Mutating a minibinder against a YchJ-like NTF2-like domain

The target was a YchJ-like middle NTF2-like domain-containing protein from Pseudomonadota, possibly one domain of it: MSLAHCCGPLHGGEAAPDAERLMRSRYSAFVLGNVPYLLATWHRSQRPAELTLEAGAKWLGLDIRQHRVTGADTAEVEFVARFRVGGKAVRQHERSRFVRDDGRWFYVDGDVL

The starting design was a 71-residue minibinder: QRERRIRRDLRIINRLLREVRDPRIRRLLEQGREYLESGFLAGFEIFRAMHPRLQNAMARGSRRLDEEEAQ

This is the structural model for those sequences.
Amino acid sequence: MSLAHCCGPLHGGEAAPDAERLMRSRYSAFVLGNVPYLLATWHRSQRPAELTLEAGAKWLGLDIRQHRVTGADTAEVEFVARFRVGGKAVRQHERSRFVRDDGRWFYVDGDVL
Amino acid sequence: QRERRIRRDLRIINRLLREVRDPRIRRLLEQGREYLESGFLAGFEIFRAMHPRLQNAMARGSRRLDEEEAQ
């Protein structure tokens, strides 16, 4: 699934149907430099006051290892994300936490594995 | 310059690792240190942007270091 097909409607304001789709849309937003989307989808409890992204990251891939519903309005997603920036590849293996608030999913925080 | 930024951020991280006890924050600091020790500043900057707790810890450490140097 291409980034445009997976994530364009969500970047345009549609609510993600679950935490996995929100997580995919947020990683594509990091690649595209879509700062407003990243801030809007961060749960207020952990939202940074400011966010500056360096241009030039290239999406190399995202591997969802596990999507776990942990409660009625809570979920976790374990993934490996890969980017290229400054000529070097970045590999991040993480488990991120998500909550649904007022019918919309938000990213809270994550742990490095 | 890039090397100067790397050295400063490593100083901050190493000082924070002497104080911070929260294992989740420690793991973020250790991963950030790994990027910086390899000379990969751009990787560190993306990683920091993705992790508010790391951003906040680095900002606190940076302010403390600035205050010490101003004395």

The site mixed hydrophobic and charged surfaces. Binder Tyr35, Phe40, Ala42 and Ile46 covered a patch formed by target strand residues Val85, Lys88 and Val90. Binder Met50 and Pro52 met target Phe30 and Trp42, while binder Arg24 and Arg53 faced the target's acidic Asp109 and Asp111, near its Arg97. All structures and outcomes here were computed, not measured. Mutations always refer to the binder, and each round began from the best design so far.

1. Phe40Tyr + Pro52Leu changed a loop residue lying against target Val85, Lys88 and Val90, and the proline that opened helix 4 against target Trp42. The pair was predicted to impair binding severely. No reliable pose emerged, so contacts could not show whether the added hydroxyl or the lost proline ring was responsible.

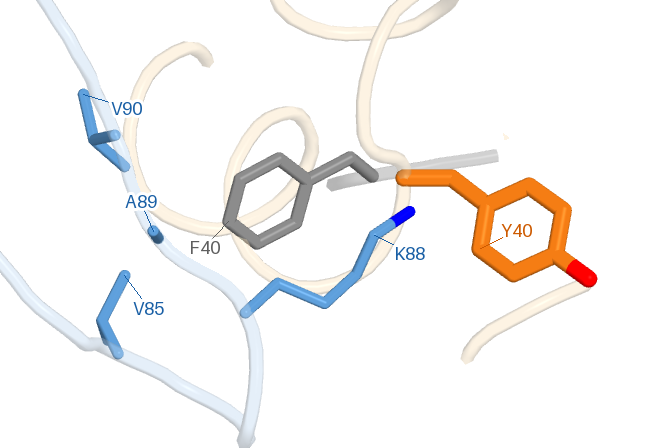
Phe40Tyr overlaid on the earlier pose near target Val85, Lys88 and Val90, with the old side chain gray, the new one orange and target residues blue. Each close-up shows one of several predicted models, with close polar atoms joined by dashes; the text follows the consensus of the predictions, so the two can differ.

2. Phe40Gln + Ala42Gly replaced the same loop residue and a helix 3 alanine touching target Val85. Predicted binding was essentially unchanged, and the starting design was retained. Gln40 still met target Lys88, while Gly42 only grazed target Val85, suggesting that full coverage of this patch was dispensable.

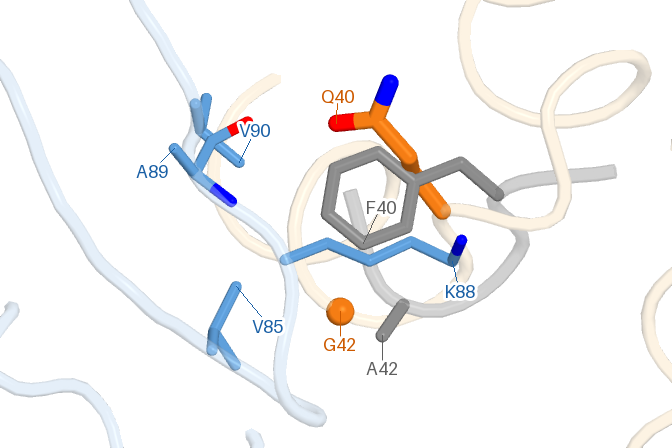
Phe40Gln + Ala42Gly beside target Val85, Lys88 and Val90.

3. In Val20Ala + Tyr35Phe, the loop valine had no lasting target contact, and the helix 2 tyrosine rested on target Val90. The mutations made little difference to predicted binding and were not kept. Phe35 preserved the packing, so the ring apparently sufficed without its hydroxyl.

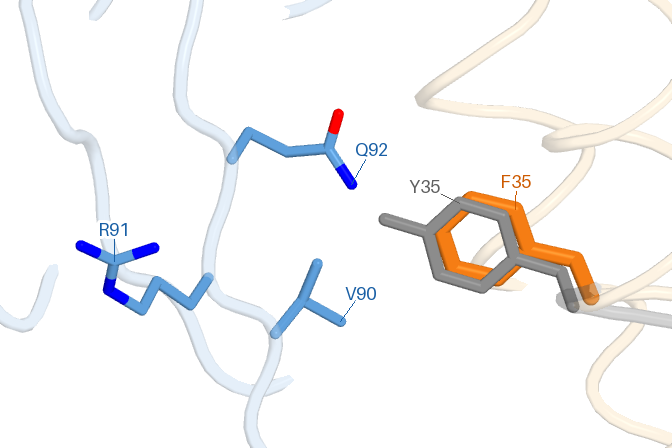
Tyr35Phe beside target Val90, Arg91 and Gln92.

4. Met50Pro + Pro52Met altered the residues touching target Phe30 and Trp42, respectively. A large impairment of binding was predicted, with no dependable placement of the binder. Proline lacks a backbone amide hydrogen and may have distorted helix 3, although its removal from helix 4 could also have been responsible.

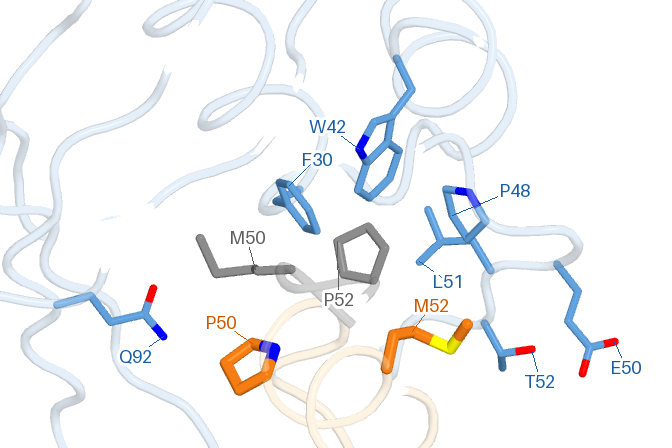
Met50Pro + Pro52Met overlaid on the earlier pose near target Phe30 and Trp42.

5. Gly43Tyr + Ile46Trp enlarged two helix 3 residues: the glycine had grazed target Val85 and Val90, and the isoleucine had touched target Val85. Predicted binding stayed about level, and neither mutation was kept. Tyr43 met target Phe30, Phe83 and Val90 and hydrogen-bonded to target Gln92, while Trp46 reached target Phe30, Leu38, Leu51 and Leu53. However, binder Ala42, Met50 and Pro52 lost packing, so the large rings seemed to trade old contacts for new ones.

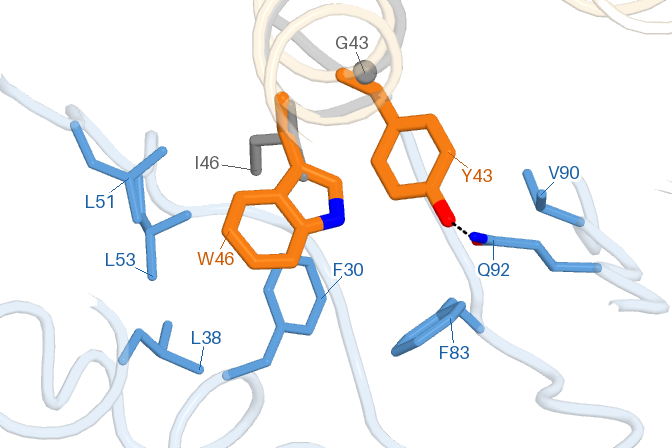
Gly43Tyr + Ile46Trp near target Phe30, Leu51, Phe83 and Gln92, with the old binder overlaid on the new pose.

6. Asn14Arg + Ala42Gly + Ile46Val changed a helix 1 residue without stable target contacts and shortened two that touched target Val85. The combination was predicted to improve binding and became the best design so far. Val46 settled against target Glu54, Trp59 and Phe83, and binder Met50 also reached that tryptophan. Gly42 made only glancing contact, and Arg14 none that persisted. Smaller side chains may have seated helix 3 better on the aromatic surface, but no mutation was isolated.

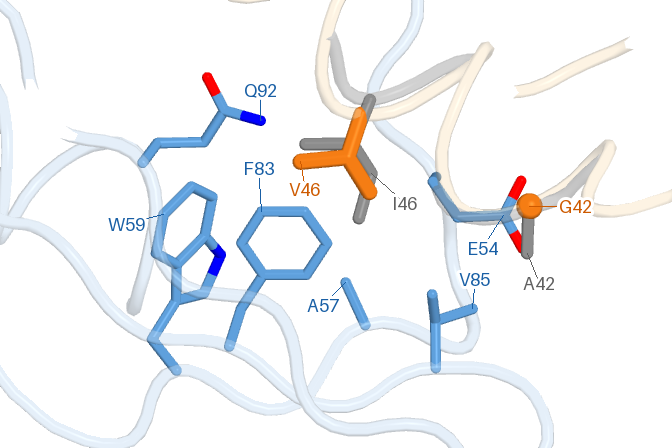
Ala42Gly + Ile46Val near target Glu54, Trp59, Phe83 and Val85.

7. Pro52Lys + Gln55His modified helix 4. The proline had contacted target Trp42, Gln46 and Tyr107, while the glutamine had touched target Pro48 and hydrogen-bonded to the backbone of target Glu50. This pair was predicted to impair binding greatly, leaving the pose uncertain. A flexible, charged lysine was plausibly a poor substitute for a compact ring against aromatic residues.

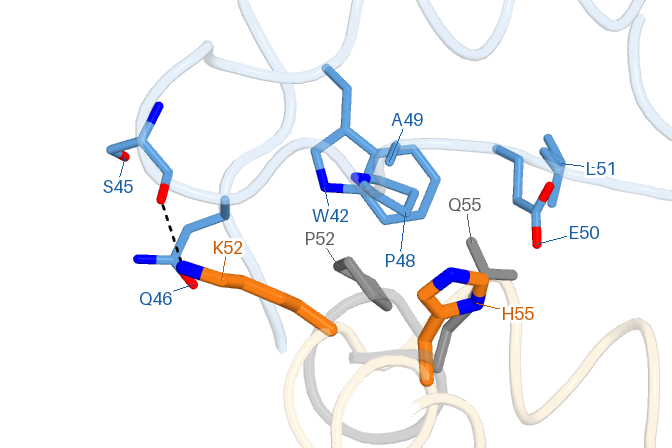
Pro52Lys + Gln55His near target Trp42, Gln46, Pro48 and Glu50.

8. Phe40Tyr + Glu45Val altered the ring on target Val85, Lys88 and Val90, and a helix 3 glutamate that skimmed target Glu54. Predicted binding was sharply impaired, and no trustworthy pose explained why. Tyr40 was shared with round 1, casting suspicion on its hydroxyl, but it had a companion mutation both times.

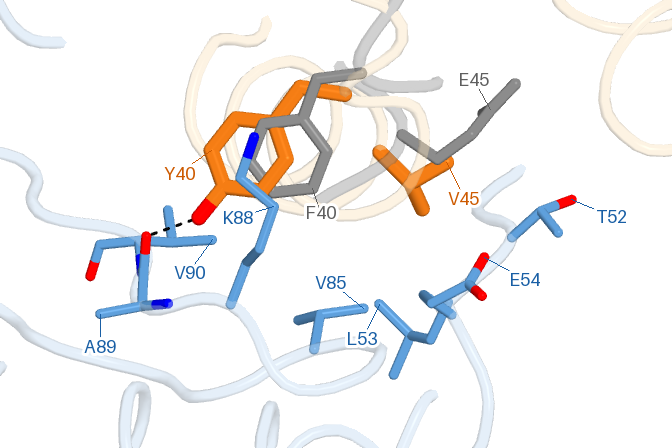
Phe40Tyr + Glu45Val near target Glu54, Val85, Lys88 and Val90.

9. Arg24Asn + Arg27Glu + Arg53Leu removed three arginines. In helix 2, Arg24 had formed a salt bridge with target Asp111 and Arg27 a hydrogen bond to the backbone of target Val112; in helix 4, Arg53 had paired with target Asp109. The set was predicted to impair binding severely and gave no reliable pose. Losing positive charge opposite the aspartates was a likely cause.

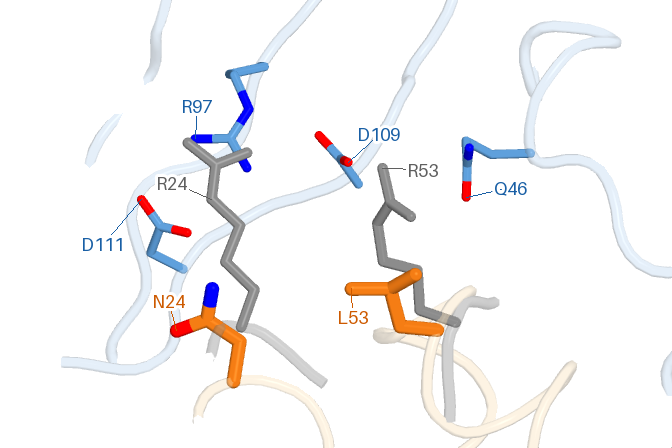
Arg24Asn + Arg53Leu near target Arg97, Asp109 and Asp111.

10. Phe47Ala + Pro52Ala trimmed a helix 3 ring lying on target Gln92 and Val112, and the proline against target Trp42, Gln46 and Tyr107. The prediction was for greatly impaired binding, without a settled pose. Alanine was probably too small to replace the packing of one or both rings.

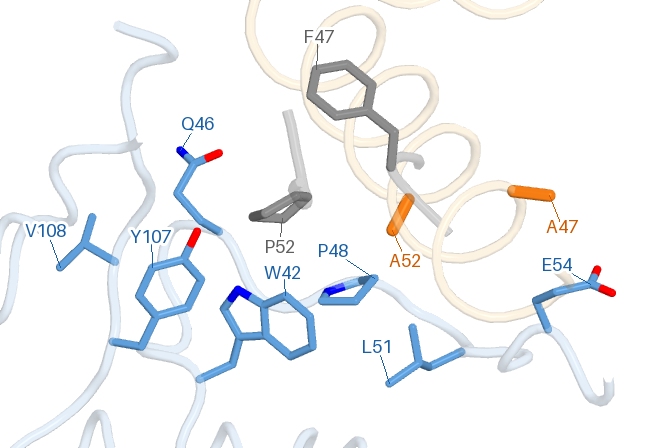
Phe47Ala + Pro52Ala overlaid on the earlier pose near target Trp42, Gln46 and Tyr107.

11. Glu45Arg + Gln55His reversed a charge beside target Glu54 and replaced the glutamine contacting target Pro48 and Glu50. Together they were predicted to improve binding, and both were carried forward. Arg45 formed a salt bridge with target Glu54, plausibly turning repulsion into attraction. His55 kept the backbone hydrogen bond to target Glu50 and added packing there, so either mutation could have helped. Its acceptance here pointed to Lys52 as the liability in round 7.

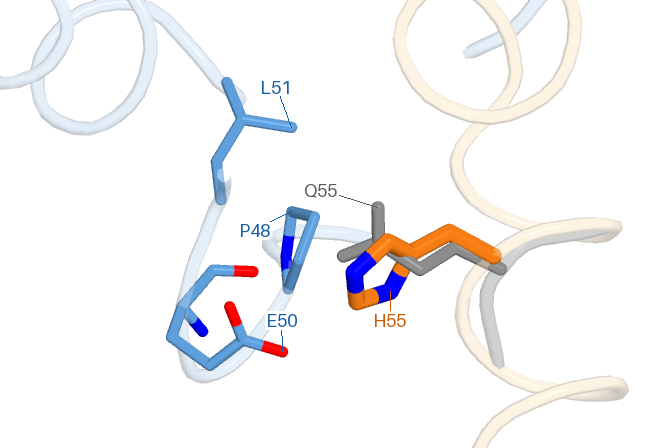
Gln55His beside target Pro48, Glu50 and Leu51.

12. Arg24Tyr + Arg45Gln + His51Leu replaced the salt-bridge partners of target Asp111 and Glu54, and a loop histidine hydrogen-bonded to target Glu94. These mutations were predicted to impair binding heavily. The binder could not be placed with confidence; losing two charge pairs at once was a plausible reason.

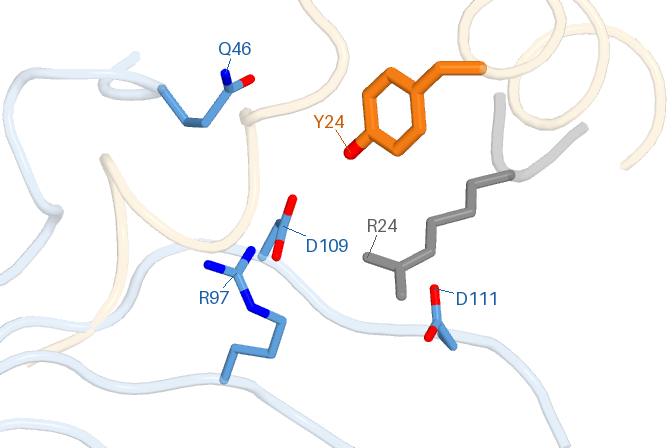
Arg24Tyr overlaid on the earlier pose near target Arg97, Asp109 and Asp111.

13. Gly43Met + Ala49Leu + Pro52Leu added bulk to helices 3 and 4. Gly43 had brushed target Phe83 and Val85, Ala49 had skirted a surface including target Phe30 and Trp42, and Pro52 had nestled against target Trp42, Tyr107 and their neighbors. Predicted binding was severely impaired, with no dependable pose. Since position 43 had accommodated tyrosine earlier, crowding at 49 or loss of the proline seemed the likelier cause.

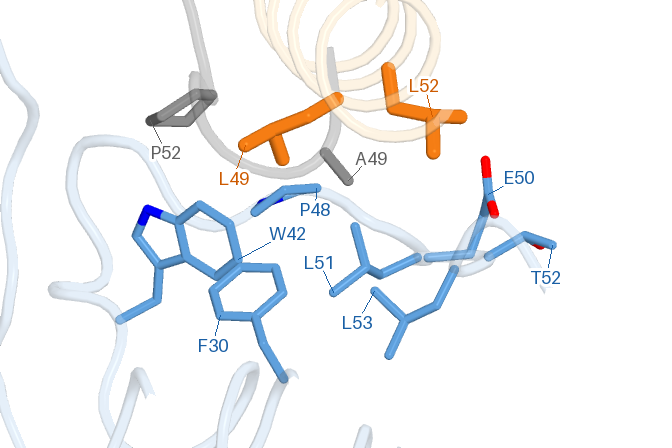
Ala49Leu + Pro52Leu overlaid on the earlier pose near target Phe30, Trp42 and Leu51.

14. Arg14Asn + Phe40Ala reverted a residue with no lasting target contact and removed the ring on target Val85, Lys88 and Val90. The pair was predicted to impair binding. Ala40 retained only target Lys88, and packing was lost between binder Met50 and target Gln92 and between binder Pro52 and target Tyr107. Glutamine had been tolerated at position 40 with similarly reduced contact, so these distant losses or the reversion may have mattered.

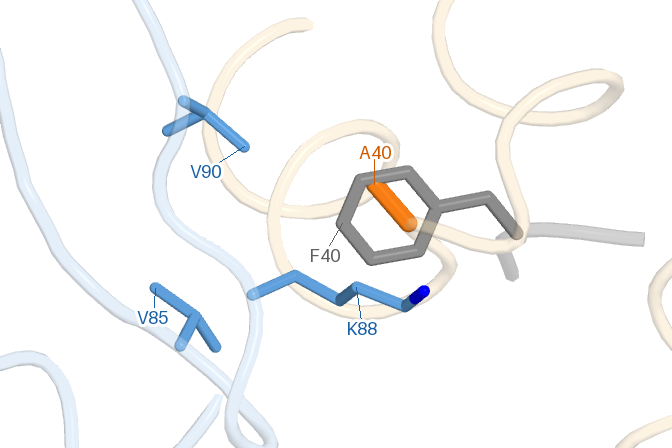
Phe40Ala beside target Val85, Lys88 and Val90.

15. Gly43Ala + His51Met changed the glycine grazing target Phe83 and Val85 and the histidine hydrogen-bonded to target Glu94. Improved binding was predicted, making this the best design so far. Met51 gave up the hydrogen bond but lay against target Glu94 and Gly110, while binder Arg27 and Leu28 gained packing on target Val112. Ala43 touched the target only lightly, and binder Phe40 lost its packing on target Val85. Methionine's adaptable shape, alanine's preference for helices, or both may have contributed.

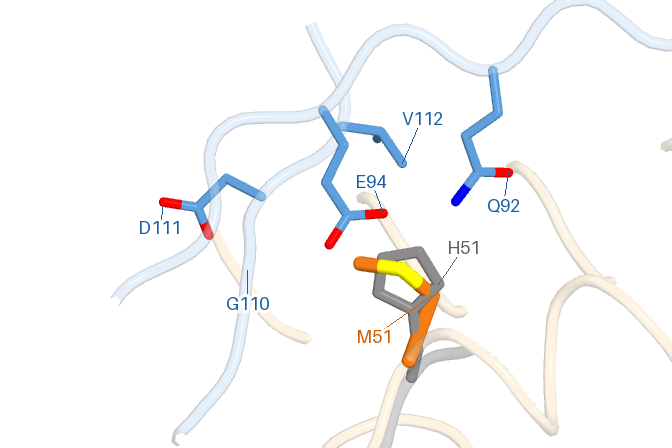
His51Met beside target Glu94, Gly110 and Val112.

16. Pro52Arg + Asn56Tyr replaced the proline against target Trp42, Gln46, Tyr107 and Asp109, and a helix 4 asparagine hydrogen-bonded to the backbone of target Gln46. They were predicted to impair binding greatly, and no reliable pose was found. Every replacement of Pro52 had fared similarly, suggesting that its ring both fitted the target and organized the start of the helix, although it was never mutated alone.

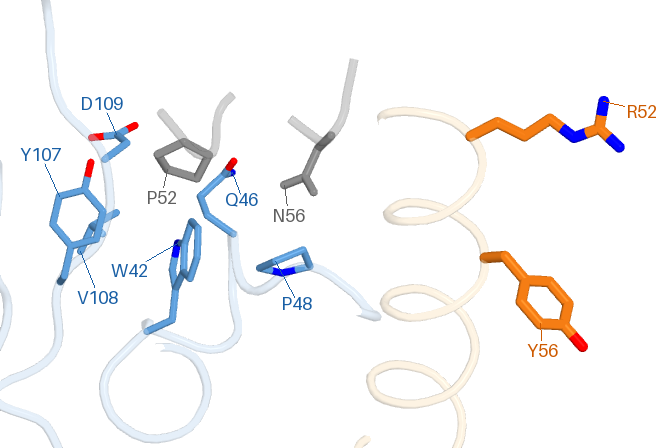
Pro52Arg + Asn56Tyr overlaid on the earlier pose near target Trp42, Gln46 and Tyr107.

17. Pro23Glu + Val46Ala + Met51His altered a helix 2 proline without stable target contacts, the valine on target Glu54, Trp59 and Phe83, and the methionine on target Glu94 and Gly110. A large impairment of predicted binding followed. The pose shifted: Ala46 met target Phe30 instead, and binder Arg24 lost its salt bridge to target Asp109. His51 regained its hydrogen bond to target Glu94, which apparently could not offset the disturbed packing.

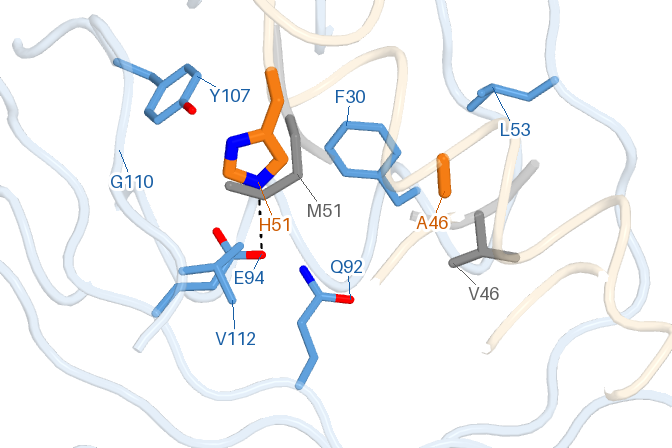
Val46Ala + Met51His near target Phe30, Glu94 and Gly110.

18. Phe40Glu + Arg53Ile replaced the ring touching target Lys88 and the arginine that contacted target Gln46 and paired with target Asp109. The mutations were predicted to impair binding severely. Glu40 gained a salt bridge to target Lys88, whereas Ile53 could only pack against the aspartate. The new charge pair was perhaps worth less than the lost one, though the effects were not separated.

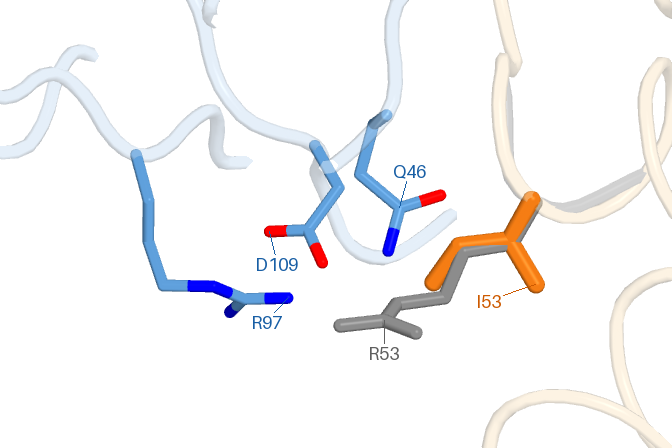
Arg53Ile beside target Gln46, Arg97 and Asp109.

19. Arg27Tyr + Phe40Leu changed residues resting on target Val112 and Lys88, respectively. Predicted binding was greatly impaired. The binder shifted, neither new side chain held a target contact, and binder Arg24 lost its salt bridges to target Asp109 and Asp111. One or both original residues probably helped keep helix 2 aligned with the acidic patch.

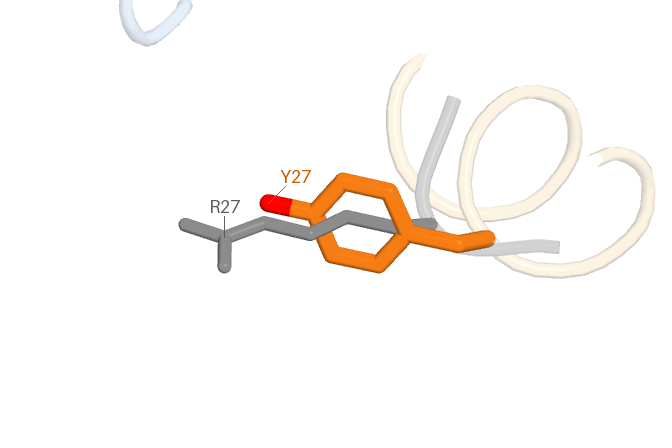
Arg27Tyr with the old binder overlaid on the new pose and no target residue near enough to draw.

The best design overall carried Asn14Arg + Ala42Gly + Gly43Ala + Glu45Arg + Ile46Val + His51Met + Gln55His, accumulated in rounds 6, 11 and 15. Together these were predicted to improve binding greatly over the start, with a confidently modelled interface.

Its sequence was: QRERRIRRDLRIIRRLLREVRDPRIRRLLEQGREYLESGFLGAFRVFRAMMPRLHNAMARGSRRLDEEEAQ

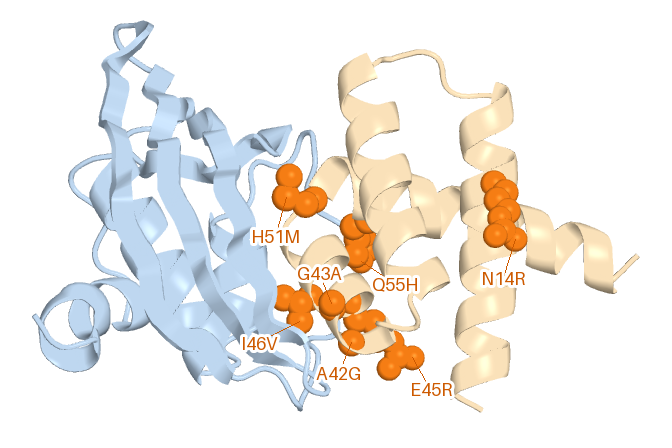
The whole final complex, with the target pale blue, the binder pale orange and side chains differing from the start as orange spheres.

For this target, the predictions favored a closely fitted nonpolar center. Binder Val46 and Met50 covered the aromatic surface of target Phe30, Trp59 and Phe83, binder Phe47 met target Val112, and binder Met51 lay along target Glu94 and Gly110. A compact proline at binder position 52 suited target Trp42 and Tyr107. Around this center, they favored arginines at binder positions 24, 45 and 53 facing target carboxylates, another at 27 against target Val112, and polar side chains at 55 and 56 able to hydrogen-bond to the target backbone.

Because mutations came in groups, these preferences remained inferences. The predictions argued against replacing binder Pro52, removing the interface arginines, putting proline at binder position 50 or adding a hydroxyl to binder Phe40. Large aromatic residues at binder positions 43 and 46 brought no net predicted gain, and the favored design kept both small.